# Side-chain changes at a nanobody's interface with an SHSP domain-containing protein

## The starting design

The starting design was a 124-residue nanobody modelled against an SHSP domain-containing protein from *Candidatus* Methanomassiliicoccus intestinalis. Residues are numbered sequentially along each chain, rather than by an antibody scheme.

Target sequence: MMNEYEVDTVQEREQYKIQIKLPGVDAGDIALEATDAGFCISIGDNSQCFILSHSVDVDNSRAAFDGETLYLEMPIKFPIHGKRLNISSGCLDMGEGKHSCV

Starting nanobody: QVQLVESGGGLVQAGDSLRVSCAGSGFTDIIPYAGWFRQAPGKEREFVASINFVGRPFYADSVRGRFTISRDNAESMMYLQMNSLKPEDTAVYYCAANVETGGSYNDPDDYAYWGQGTQVTVSS

Structure prediction before any mutation:
């Protein structure tokens, strides 16, 4: 409660977009540290850590502070790109040599 | 099942050093904070040190500069190096894990998992 920041995380297809409300905080007082598993933010005696469900590319992550809101953009290391698979009529031989075909 | 097991406690003299260890098992994923608390007879359990998942340590004022927390994630081990020990450091030392995202690094009520403790006694 007293140590909780207002954090809004939006997962897009290829990145997380994160907003952290920090009114009245100087940029030089913000310690933002991350691994591919998530991030921690520390300001004075307050510290919070957030674990993300998808691994992130820390080296290509960006952070910017406008004096009120800290914005993070953290690319997802292995983004999911769906494809429609083609379904052929026929058989797949999966190494056991016995399959029914339709 | 999560288990934490401390070791390395003992009897030492003031000014000595001692290293206590915490072996963890059964955790499925990243632990936001792992840390050490201590409890002397007749006192409440108090924060000693913690380390978050990015490797930043935090210390109680009473031990800052004397104690060093470290972690070996590959071996699921956490260590507390205690230098320049004082009789006031006498306590049972507990390792603990806080798995709550957004939890406090120093509030024992936020730590869900605890070891059974190891006794450290510092004689004058």
């Amino acid at each position: 409660m007293m140590n909780e920041y207002e954090v809004d995380t939006v997962q897009e297809r290829e990145q997380y977009k994160i907003q952290i409300k920090l009114p009245g905080v100087d940029a030089g007082d913000i310690a933002l540290e991350a691994t591919d598993a998530g991030f921690c933010i520390s300001i004075g005696d307050n510290s919070q850590c957030f674990i993300l469900s998808h691994s992130v590319d820390v080296d290509n992550s960006r952070a910017a502070f406008d004096g009120e809101t800290l914005y993070l953009e953290m690319p997802i290391k292995f983004p999911i790109h769906g494809k429609r698979l083609n379904i052929s009529s026929g058989c797949l031989d999966m190494g056991e040599g016995k399959h029914s075909c339709v | 099942q999560v288990q934490l097991v401390e070791s390395g406690g003992g009897l030492v003299q003031a000014g000595d050093s001692l290293r206590v260890s915490c072996a963890g098992s059964g955790f499925t994923d990243i632990i936001p904070y792992a840390g050490w608390f201590r409890q002397a007879p007749g006192k409440e359990r108090e924060f000693v040190a913690s380390i978050n998942f990015v490797g930043r340590p935090f210390y109680a004022d009473s031990v800052r500069g004397r104690f060093t927390i470290s972690r070996d994630n590959a071996e699921s081990m956490m260590y507390l190096q205690m230098n320049s020990l004082k009789p006031e450091d006498t306590a049972v030392y507990y390792c603990a894990a806080n798995v709550e995202t957004g939890g406090s690094y120093n509030d024992p009520d936020d730590y869900a998992y605890w070891g059974q403790g190891t006794q450290v006694t510092v004689s004058s």

The nanobody lay across a group of target strands. In CDR1, Ile30 rested on target Ala37 and Ile51, while Tyr33 hydrogen-bonded to target Ser47 and packed against Cys49. In CDR2, Asn52, Phe53 and Val54 covered the surface around target Cys40, Arg56 formed a salt bridge with target Glu33, and Phe58 met target Ser47. In CDR3, Thr101 and Gly102 hydrogen-bonded to the target strand at Gln48 and Cys49, and Tyr105 leaned on target Asp45.

All structures and binding outcomes here were computed, not measured. Each step altered the baseline, meaning the best design up to that point.

## Step 1: Thr101→Asn

Once Thr101→Asn was introduced, the nanobody became a tighter binder in the prediction. Threonine had hydrogen-bonded to the backbone of target Cys49. Asparagine bonded instead to the backbone of target Ile51 and packed against Phe50 and Ile51. Its longer reach probably let it combine a polar anchor with hydrophobic contact. This variant became the baseline.

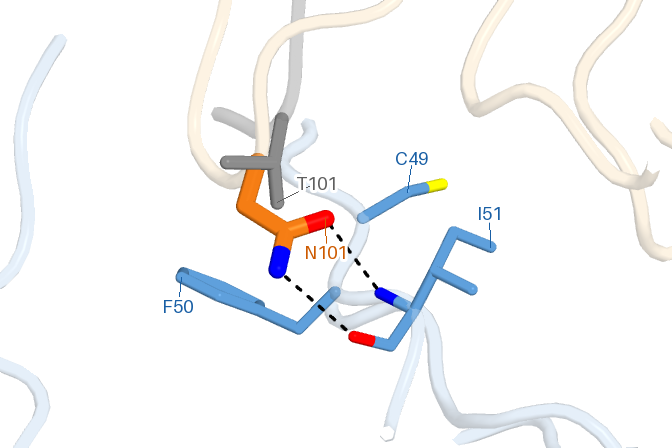
Thr101→Asn beside target Cys49, Phe50 and Ile51, with the old side chain in gray, the new one in orange and target residues in blue. The close-ups each come from a single predicted structure, whose polar contacts are dashed; the text follows the consensus of the predictions, so the two can differ.

## Step 2: Asn101→Met and Tyr105→Arg

As a result of Asn101→Met and Tyr105→Arg, predicted affinity fell sharply. Asn101 and Tyr105 had hydrogen-bonded to the target backbone at Ile51 and Asp45, respectively. Methionine lacks asparagine's hydrogen-bond donor, but the variant could not be placed reliably on the target, so no structural explanation was available. Both changes were discarded.

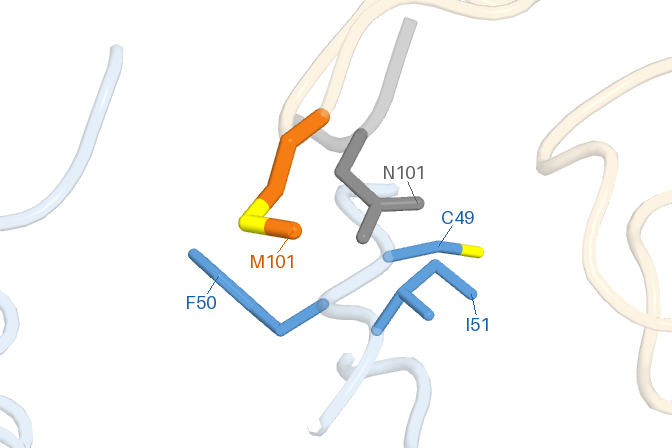
Asn101→Met with target Cys49, Phe50 and Ile51.

## Step 3: Asn52→Leu and Asn101→His

The CDR2 change Asn52→Leu, combined with Asn101→His, weakened predicted binding. Leucine kept asparagine's packing on target Cys40 and Cys49 and added Ser47. His101 touched target Phe50 and paired backbones with Cys49, but lost hold of Ile51, as did binder Pro32. That loss may have outweighed new CDR3 hydrogen bonds to target Asp45 and Ser47. The baseline stood.

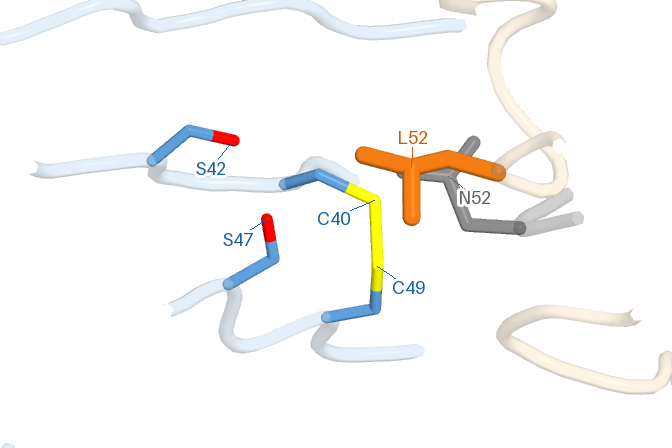
Asn52→Leu with target Cys40, Ser42, Ser47 and Cys49.

## Step 4: Tyr33→Phe and Tyr105→Asn

Once Tyr33→Phe and Tyr105→Asn were in place, the nanobody was predicted to bind much more tightly. Lacking the hydroxyl, Phe33 gave up the hydrogen bonds to target Ser47 and packed along Ser47, Gln48 and Cys49. Asn105 retained tyrosine's bond to the backbone of target Asp45, packed against Asn46 and Ser47, and bonded to the Ser47 backbone through both its side chain and main chain.

Binder Phe58 also spread onto target Ser42 and Asp45. The compact amide may have let CDR3 settle closer and take over the polar role at Ser47, although the two contributions could not be separated. Both changes were carried forward.

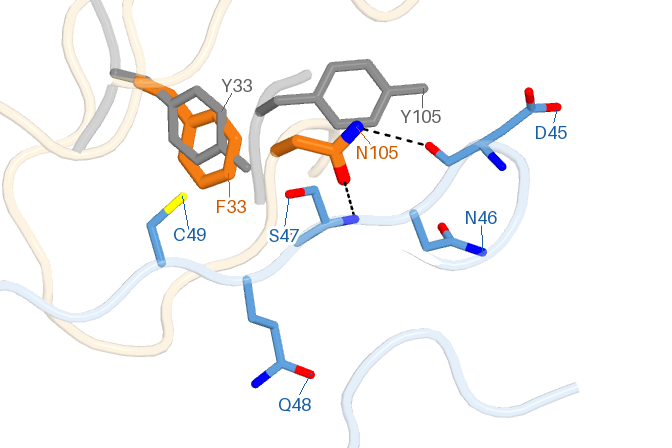
Tyr33→Phe and Tyr105→Asn with the target segment from Asp45 to Cys49.

## Step 5: Phe58→Trp and Asp110→Gly

With Phe58→Trp and Asp110→Gly, computed affinity decreased steeply. Tryptophan touched the same target residues as phenylalanine, Ser42, Asp45 and Ser47. Glycine removed a negative charge near target Glu4 and made no lasting contact. The contacts did not explain the decline, though a bulkier ring or a more flexible CDR3 could have contributed. Neither change was kept.

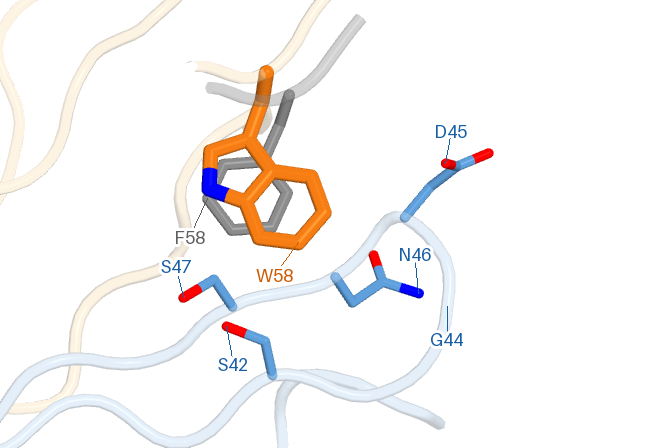
Phe58→Trp with target Ser42, Asp45 and Ser47.

## Step 6: Gly103→Leu and Ser104→Thr

Two neighbouring CDR3 changes, Gly103→Leu and Ser104→Thr, left predicted binding essentially as it was. Like glycine, Leu103 only grazed target Glu4 and the stretch from Ser47 to Cys49. Thr104 packed against target Glu4, which serine had merely brushed. These peripheral positions seemed to tolerate the added bulk, and the baseline was retained.

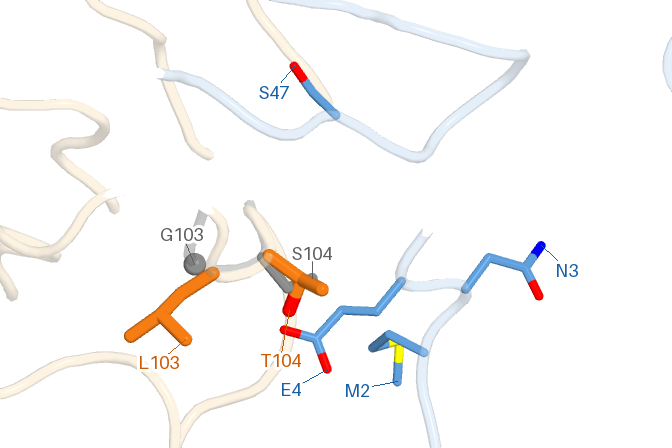
Gly103→Leu and Ser104→Thr with target Met2, Asn3, Glu4 and Ser47.

## Step 7: Phe58→Asn and Ser104→Gln

Once Phe58→Asn and Ser104→Gln were introduced, the nanobody became a weaker binder in the model. Asn58 kept contact with target Asp45 but no longer covered Ser42 or Ser47. Gln104 reached further than serine, packing against target Glu4 and bonding to the Asn3 backbone. That gain at the edge apparently did not offset the missing ring, and the pair was dropped.

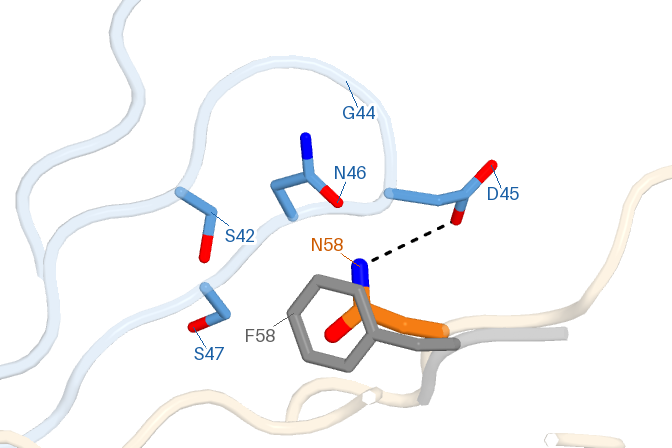
Phe58→Asn with target Ser42, Asp45 and Ser47.

## Step 8: Phe33→His and Asn52→Leu

As a result of Phe33→His and Asn52→Leu, predicted affinity decreased. The smaller, more polar histidine touched target Ser47 but lost phenylalanine's packing on Gln48 and Cys49. Leu52 again added target Ser47 to its contacts, while binder Phe58 withdrew from Ser47 and Asp45. Poorer aromatic coverage of this strand was a plausible cause. The baseline remained in place.

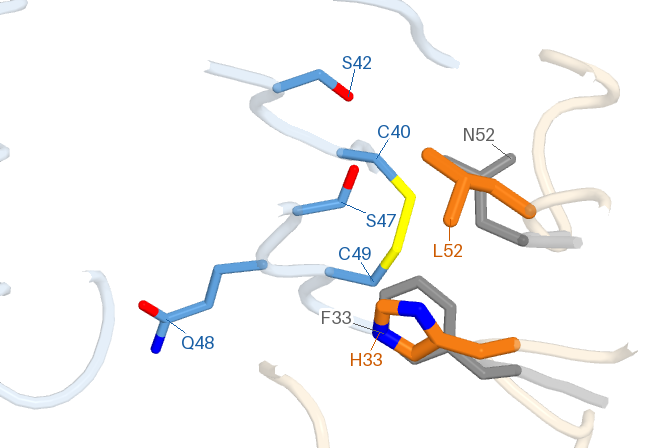
Phe33→His and Asn52→Leu with target Cys40, Ser42, Ser47, Gln48 and Cys49.

## Step 9: Phe33→Leu and Gly103→Ile

The aliphatic changes Phe33→Leu and Gly103→Ile greatly weakened modelled binding. Leucine held none of the ring's contacts with target Ser47, Gln48 and Cys49, and Ile103, like glycine, only skimmed the surface. Backbone hydrogen bonds from binder Gly102 to target Gln48 and from binder Asn105 to target Ser47 also disappeared. Lost packing or a branched residue constraining CDR3 could have loosened the loop. Both changes were set aside.

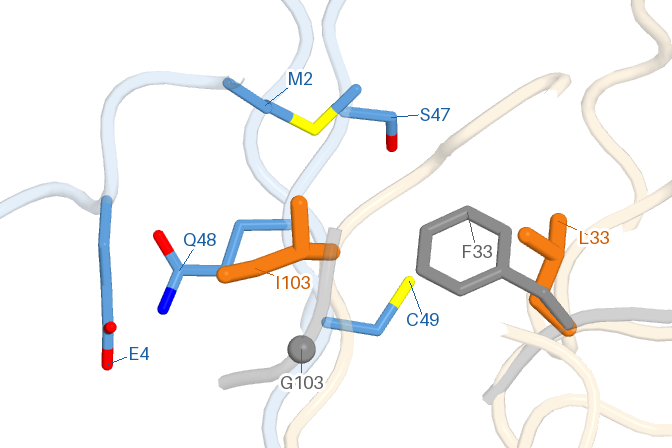
Phe33→Leu and Gly103→Ile with target Glu4, Ser47, Gln48 and Cys49.

## Step 10: Val54→Tyr and Ser104→Asn

Once Val54→Tyr and Ser104→Asn were made, the nanobody was predicted to bind less tightly. Valine had sat against target Glu33, Ala34 and Cys40, whereas tyrosine met only Glu33, suggesting that its ring was too large for the site. Asn104 remained as marginal to the interface as serine had been. The baseline was unchanged.

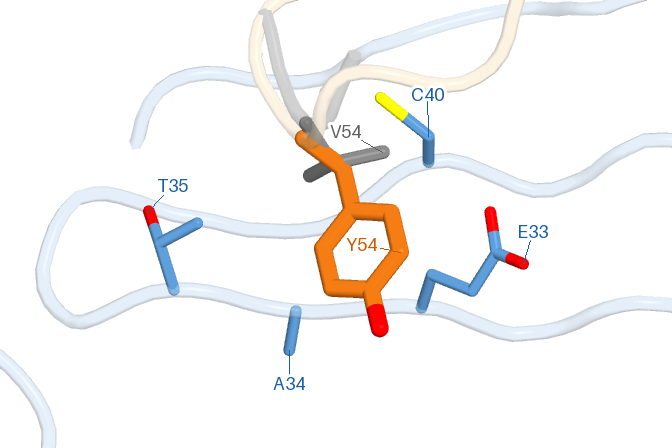
Val54→Tyr with target Glu33, Ala34, Thr35 and Cys40.

## Step 11: Asn101→Ser and Asn105→Tyr

Following Asn101→Ser and Asn105→Tyr, computed affinity dropped substantially. The shorter Ser101 preserved the contacts with target Ile51 but not Phe50. The restored Tyr105 packed along the target from Asp45 to Ser47 and bonded to the Asp45 backbone, yet lacked asparagine's bonds to Ser47. Binder Asn106 also lost its bond to target Asn46. CDR3 thus appeared less firmly anchored at both sites, and the asparagines were kept.

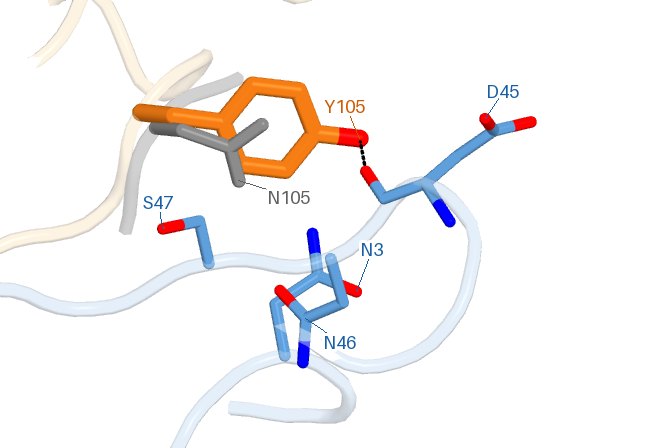
Asn105→Tyr with target Asn3, Asp45, Asn46 and Ser47.

## Step 12: Val54→Ile

The conservative change Val54→Ile left predicted binding about the same. Isoleucine preserved valine's packing on target Glu33, Ala34 and Cys40 and extended it to Thr35. The site evidently had room for the extra carbon, but the baseline was not replaced.

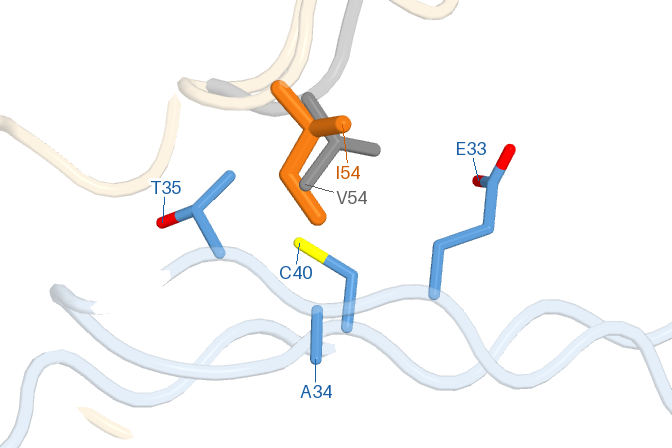
Val54→Ile with target Glu33, Ala34, Thr35 and Cys40.

## Step 13: Phe58→Tyr and Asn106→His

Once Phe58→Tyr and Asn106→His were introduced, the modelled nanobody was neither a clearly tighter nor a clearly weaker binder. Tyr58 hydrogen-bonded to target Ser42 and Ser47, though its packing narrowed to Ser47. His106 lost asparagine's bond to target Asn46, and binder Asn101 no longer packed on target Ile51. Gains and losses may have cancelled, and neither change was adopted.

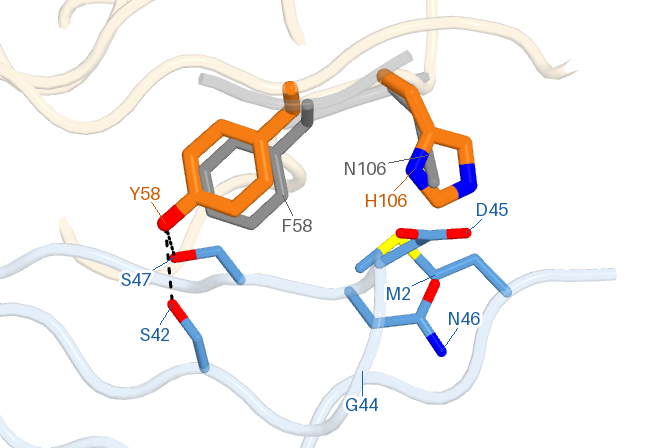
Phe58→Tyr and Asn106→His with target Ser42, Asp45, Asn46 and Ser47.

## Step 14: Val54→Ile and Gly103→Leu

As a result of Val54→Ile and Gly103→Leu together, predicted affinity increased. Ile54 again reached target Thr35, which binder Phe53 relinquished, while Leu103 only brushed target Glu4, Ser47 and Gln48. Because Ile54 alone had made little difference, as had Leu103 alongside Thr104, the benefit seemed to depend on the combination. Leucine may have steadied CDR3, but the contacts did not establish this. The pair entered the baseline.

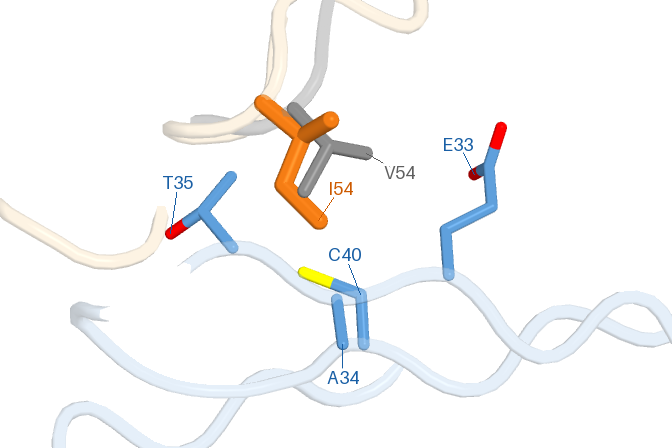
Val54→Ile with target Glu33, Ala34, Thr35 and Cys40.

## Step 15: Tyr59→Trp

The CDR2 change Tyr59→Trp had no appreciable effect on predicted binding. Both rings made only glancing contact with target Asp45, so the larger one presumably found no further surface to cover. Tyrosine was retained.

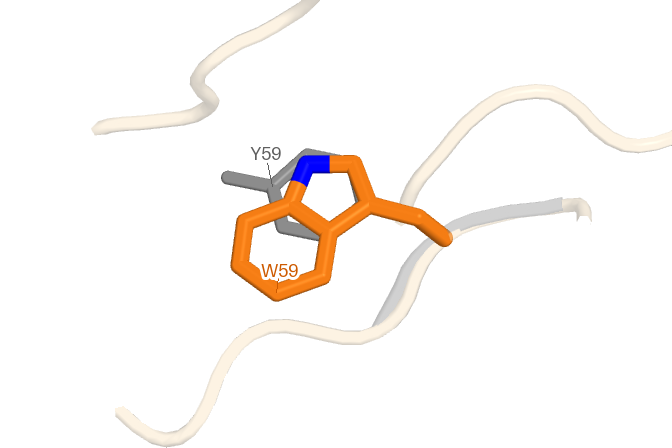
Tyr59→Trp, with no target residue near enough to be drawn.

## Step 16: Asn105→Asp

Once Asn105→Asp was introduced, the nanobody became a weaker binder by prediction. Aspartate kept the interactions with target Ser47 but lost the bond to the Asp45 backbone and the packing on Asn46. Although similar in shape to asparagine, its carboxylate cannot donate a hydrogen bond and was probably disfavoured near the acidic Asp45. Asn105 stayed in the baseline.

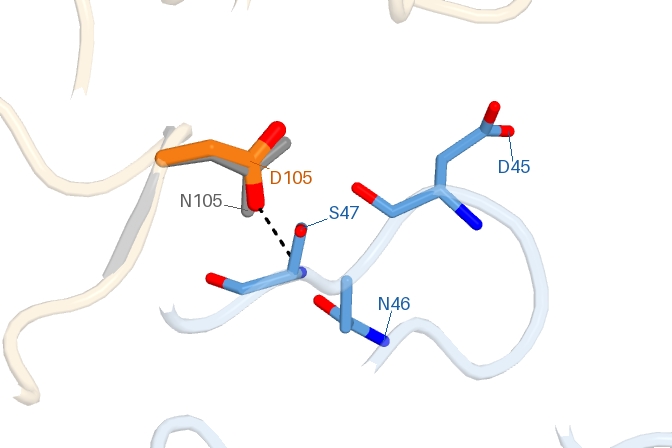
Asn105→Asp with target Asp45, Asn46 and Ser47.

## Step 17: Phe58→Ile and Gly102→Asp

With Phe58→Ile and Gly102→Asp, modelled affinity decreased markedly. Ile58 touched target Asp45 but left Ser42 and Ser47 uncovered. Asp102 kept the backbone pairing with target Cys49, bonded to Gln48 through its side chain instead of its backbone, and packed against Phe50. Losing the ring, placing a charge against the strand, or both could have been responsible. The changes were discarded.

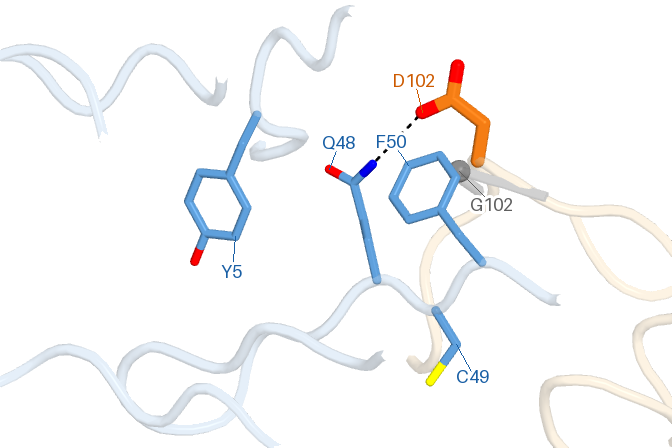
Gly102→Asp with target Tyr5, Gln48, Cys49 and Phe50.

## Step 18: Phe33→Ile

The CDR1 change Phe33→Ile weakened predicted binding. Isoleucine still met target Cys49 but no longer Ser47 or Gln48. Further away, binder Phe58 lost target Ser42, and framework Arg64 lost a salt bridge with target Asp45. Made alone, this change suggested that position 33 needed a broad, flat side chain as well as hydrophobicity. Phenylalanine was kept.

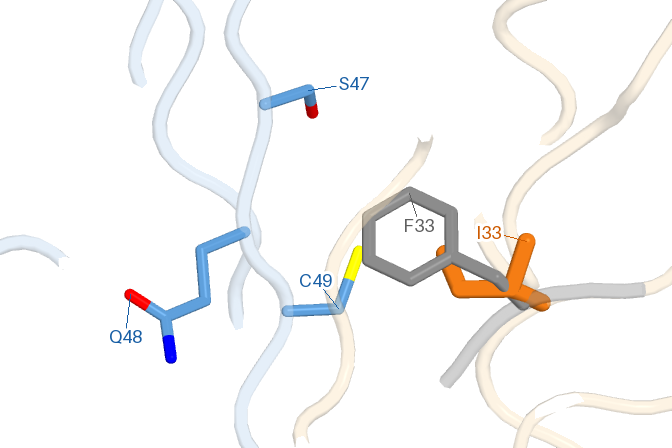
Phe33→Ile with target Ser47, Gln48 and Cys49.

## Step 19: Asn52→Leu and Phe58→Met

Once Asn52→Leu and Phe58→Met were introduced, the nanobody was predicted to be a far weaker binder. Leu52 again extended to target Ser47, while Met58 retained only Asp45 from the ring's former contacts. Binder Phe33 lost target Ser47 and Gln48, and binder Asn105 lost target Asn46. Leucine may have crowded its neighbours while methionine failed to replace the ring. Neither change was carried forward.

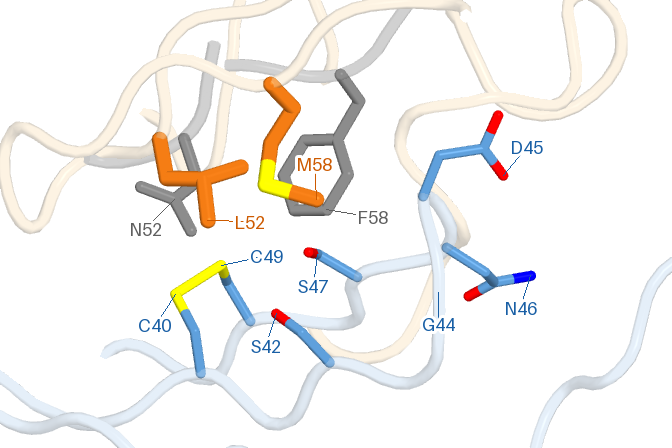
Asn52→Leu and Phe58→Met with target Cys40, Ser42, Asp45, Ser47 and Cys49.

## The final design

The best design came from step 14 and carried Tyr33→Phe, Val54→Ile, Thr101→Asn, Gly103→Leu and Tyr105→Asn. It was predicted to bind far more strongly than the starting nanobody, and its interface was modelled with confidence.

Final nanobody: QVQLVESGGGLVQAGDSLRVSCAGSGFTDIIPFAGWFRQAPGKEREFVASINFIGRPFYADSVRGRFTISRDNAESMMYLQMNSLKPEDTAVYYCAANVENGLSNNDPDDYAYWGQGTQVTVSS

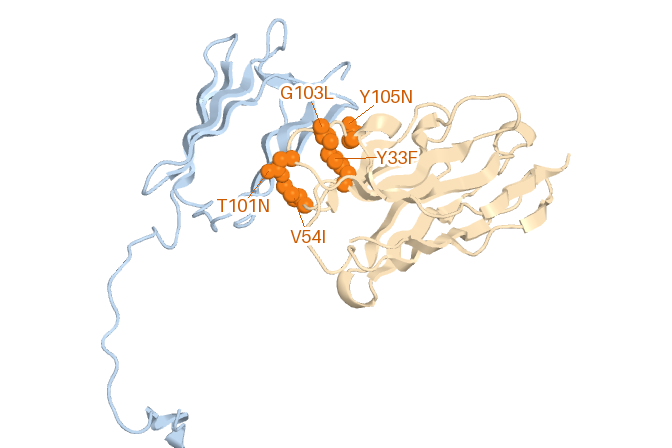
The final complex, with the target in pale blue, the binder in pale orange and side chains differing from the start as orange spheres.

## What the target wants from a binder

The predictions favoured a binder that gripped the target from Asp45 to Ile51 with backbone-directed hydrogen bonds and aromatic packing. In CDR3, Asn101 anchored at target Phe50 and Ile51, Gly102 paired with the strand at Gln48 and Cys49, and Asn105 held the Asp45–Ser47 turn. Compact, neutral amides suited binder positions 101 and 105. Binder position 33 favoured phenylalanine, and position 58 a phenylalanine or tyrosine ring near target Ser42 and Ser47.

Around target Cys40, the preferred binder residues were Asn52, Phe53 and a modest branched side chain at 54, with isoleucine doing best alongside Leu103. Binder Arg56 and Arg64 complemented target Glu33 and Asp45, although these arginines, like Phe53, were never varied. Binder position 59 contributed little.

The clearest changes to avoid in the binder were isoleucine at 33 and aspartate at 105, each of which lowered predicted affinity alone. Leucine at 52, leucine or histidine at 33, tyrosine at 54, aspartate at 102, methionine, histidine or serine at 101, and tryptophan or non-aromatic residues at 58 appeared only in unfavourable pairs, so their individual costs remained uncertain.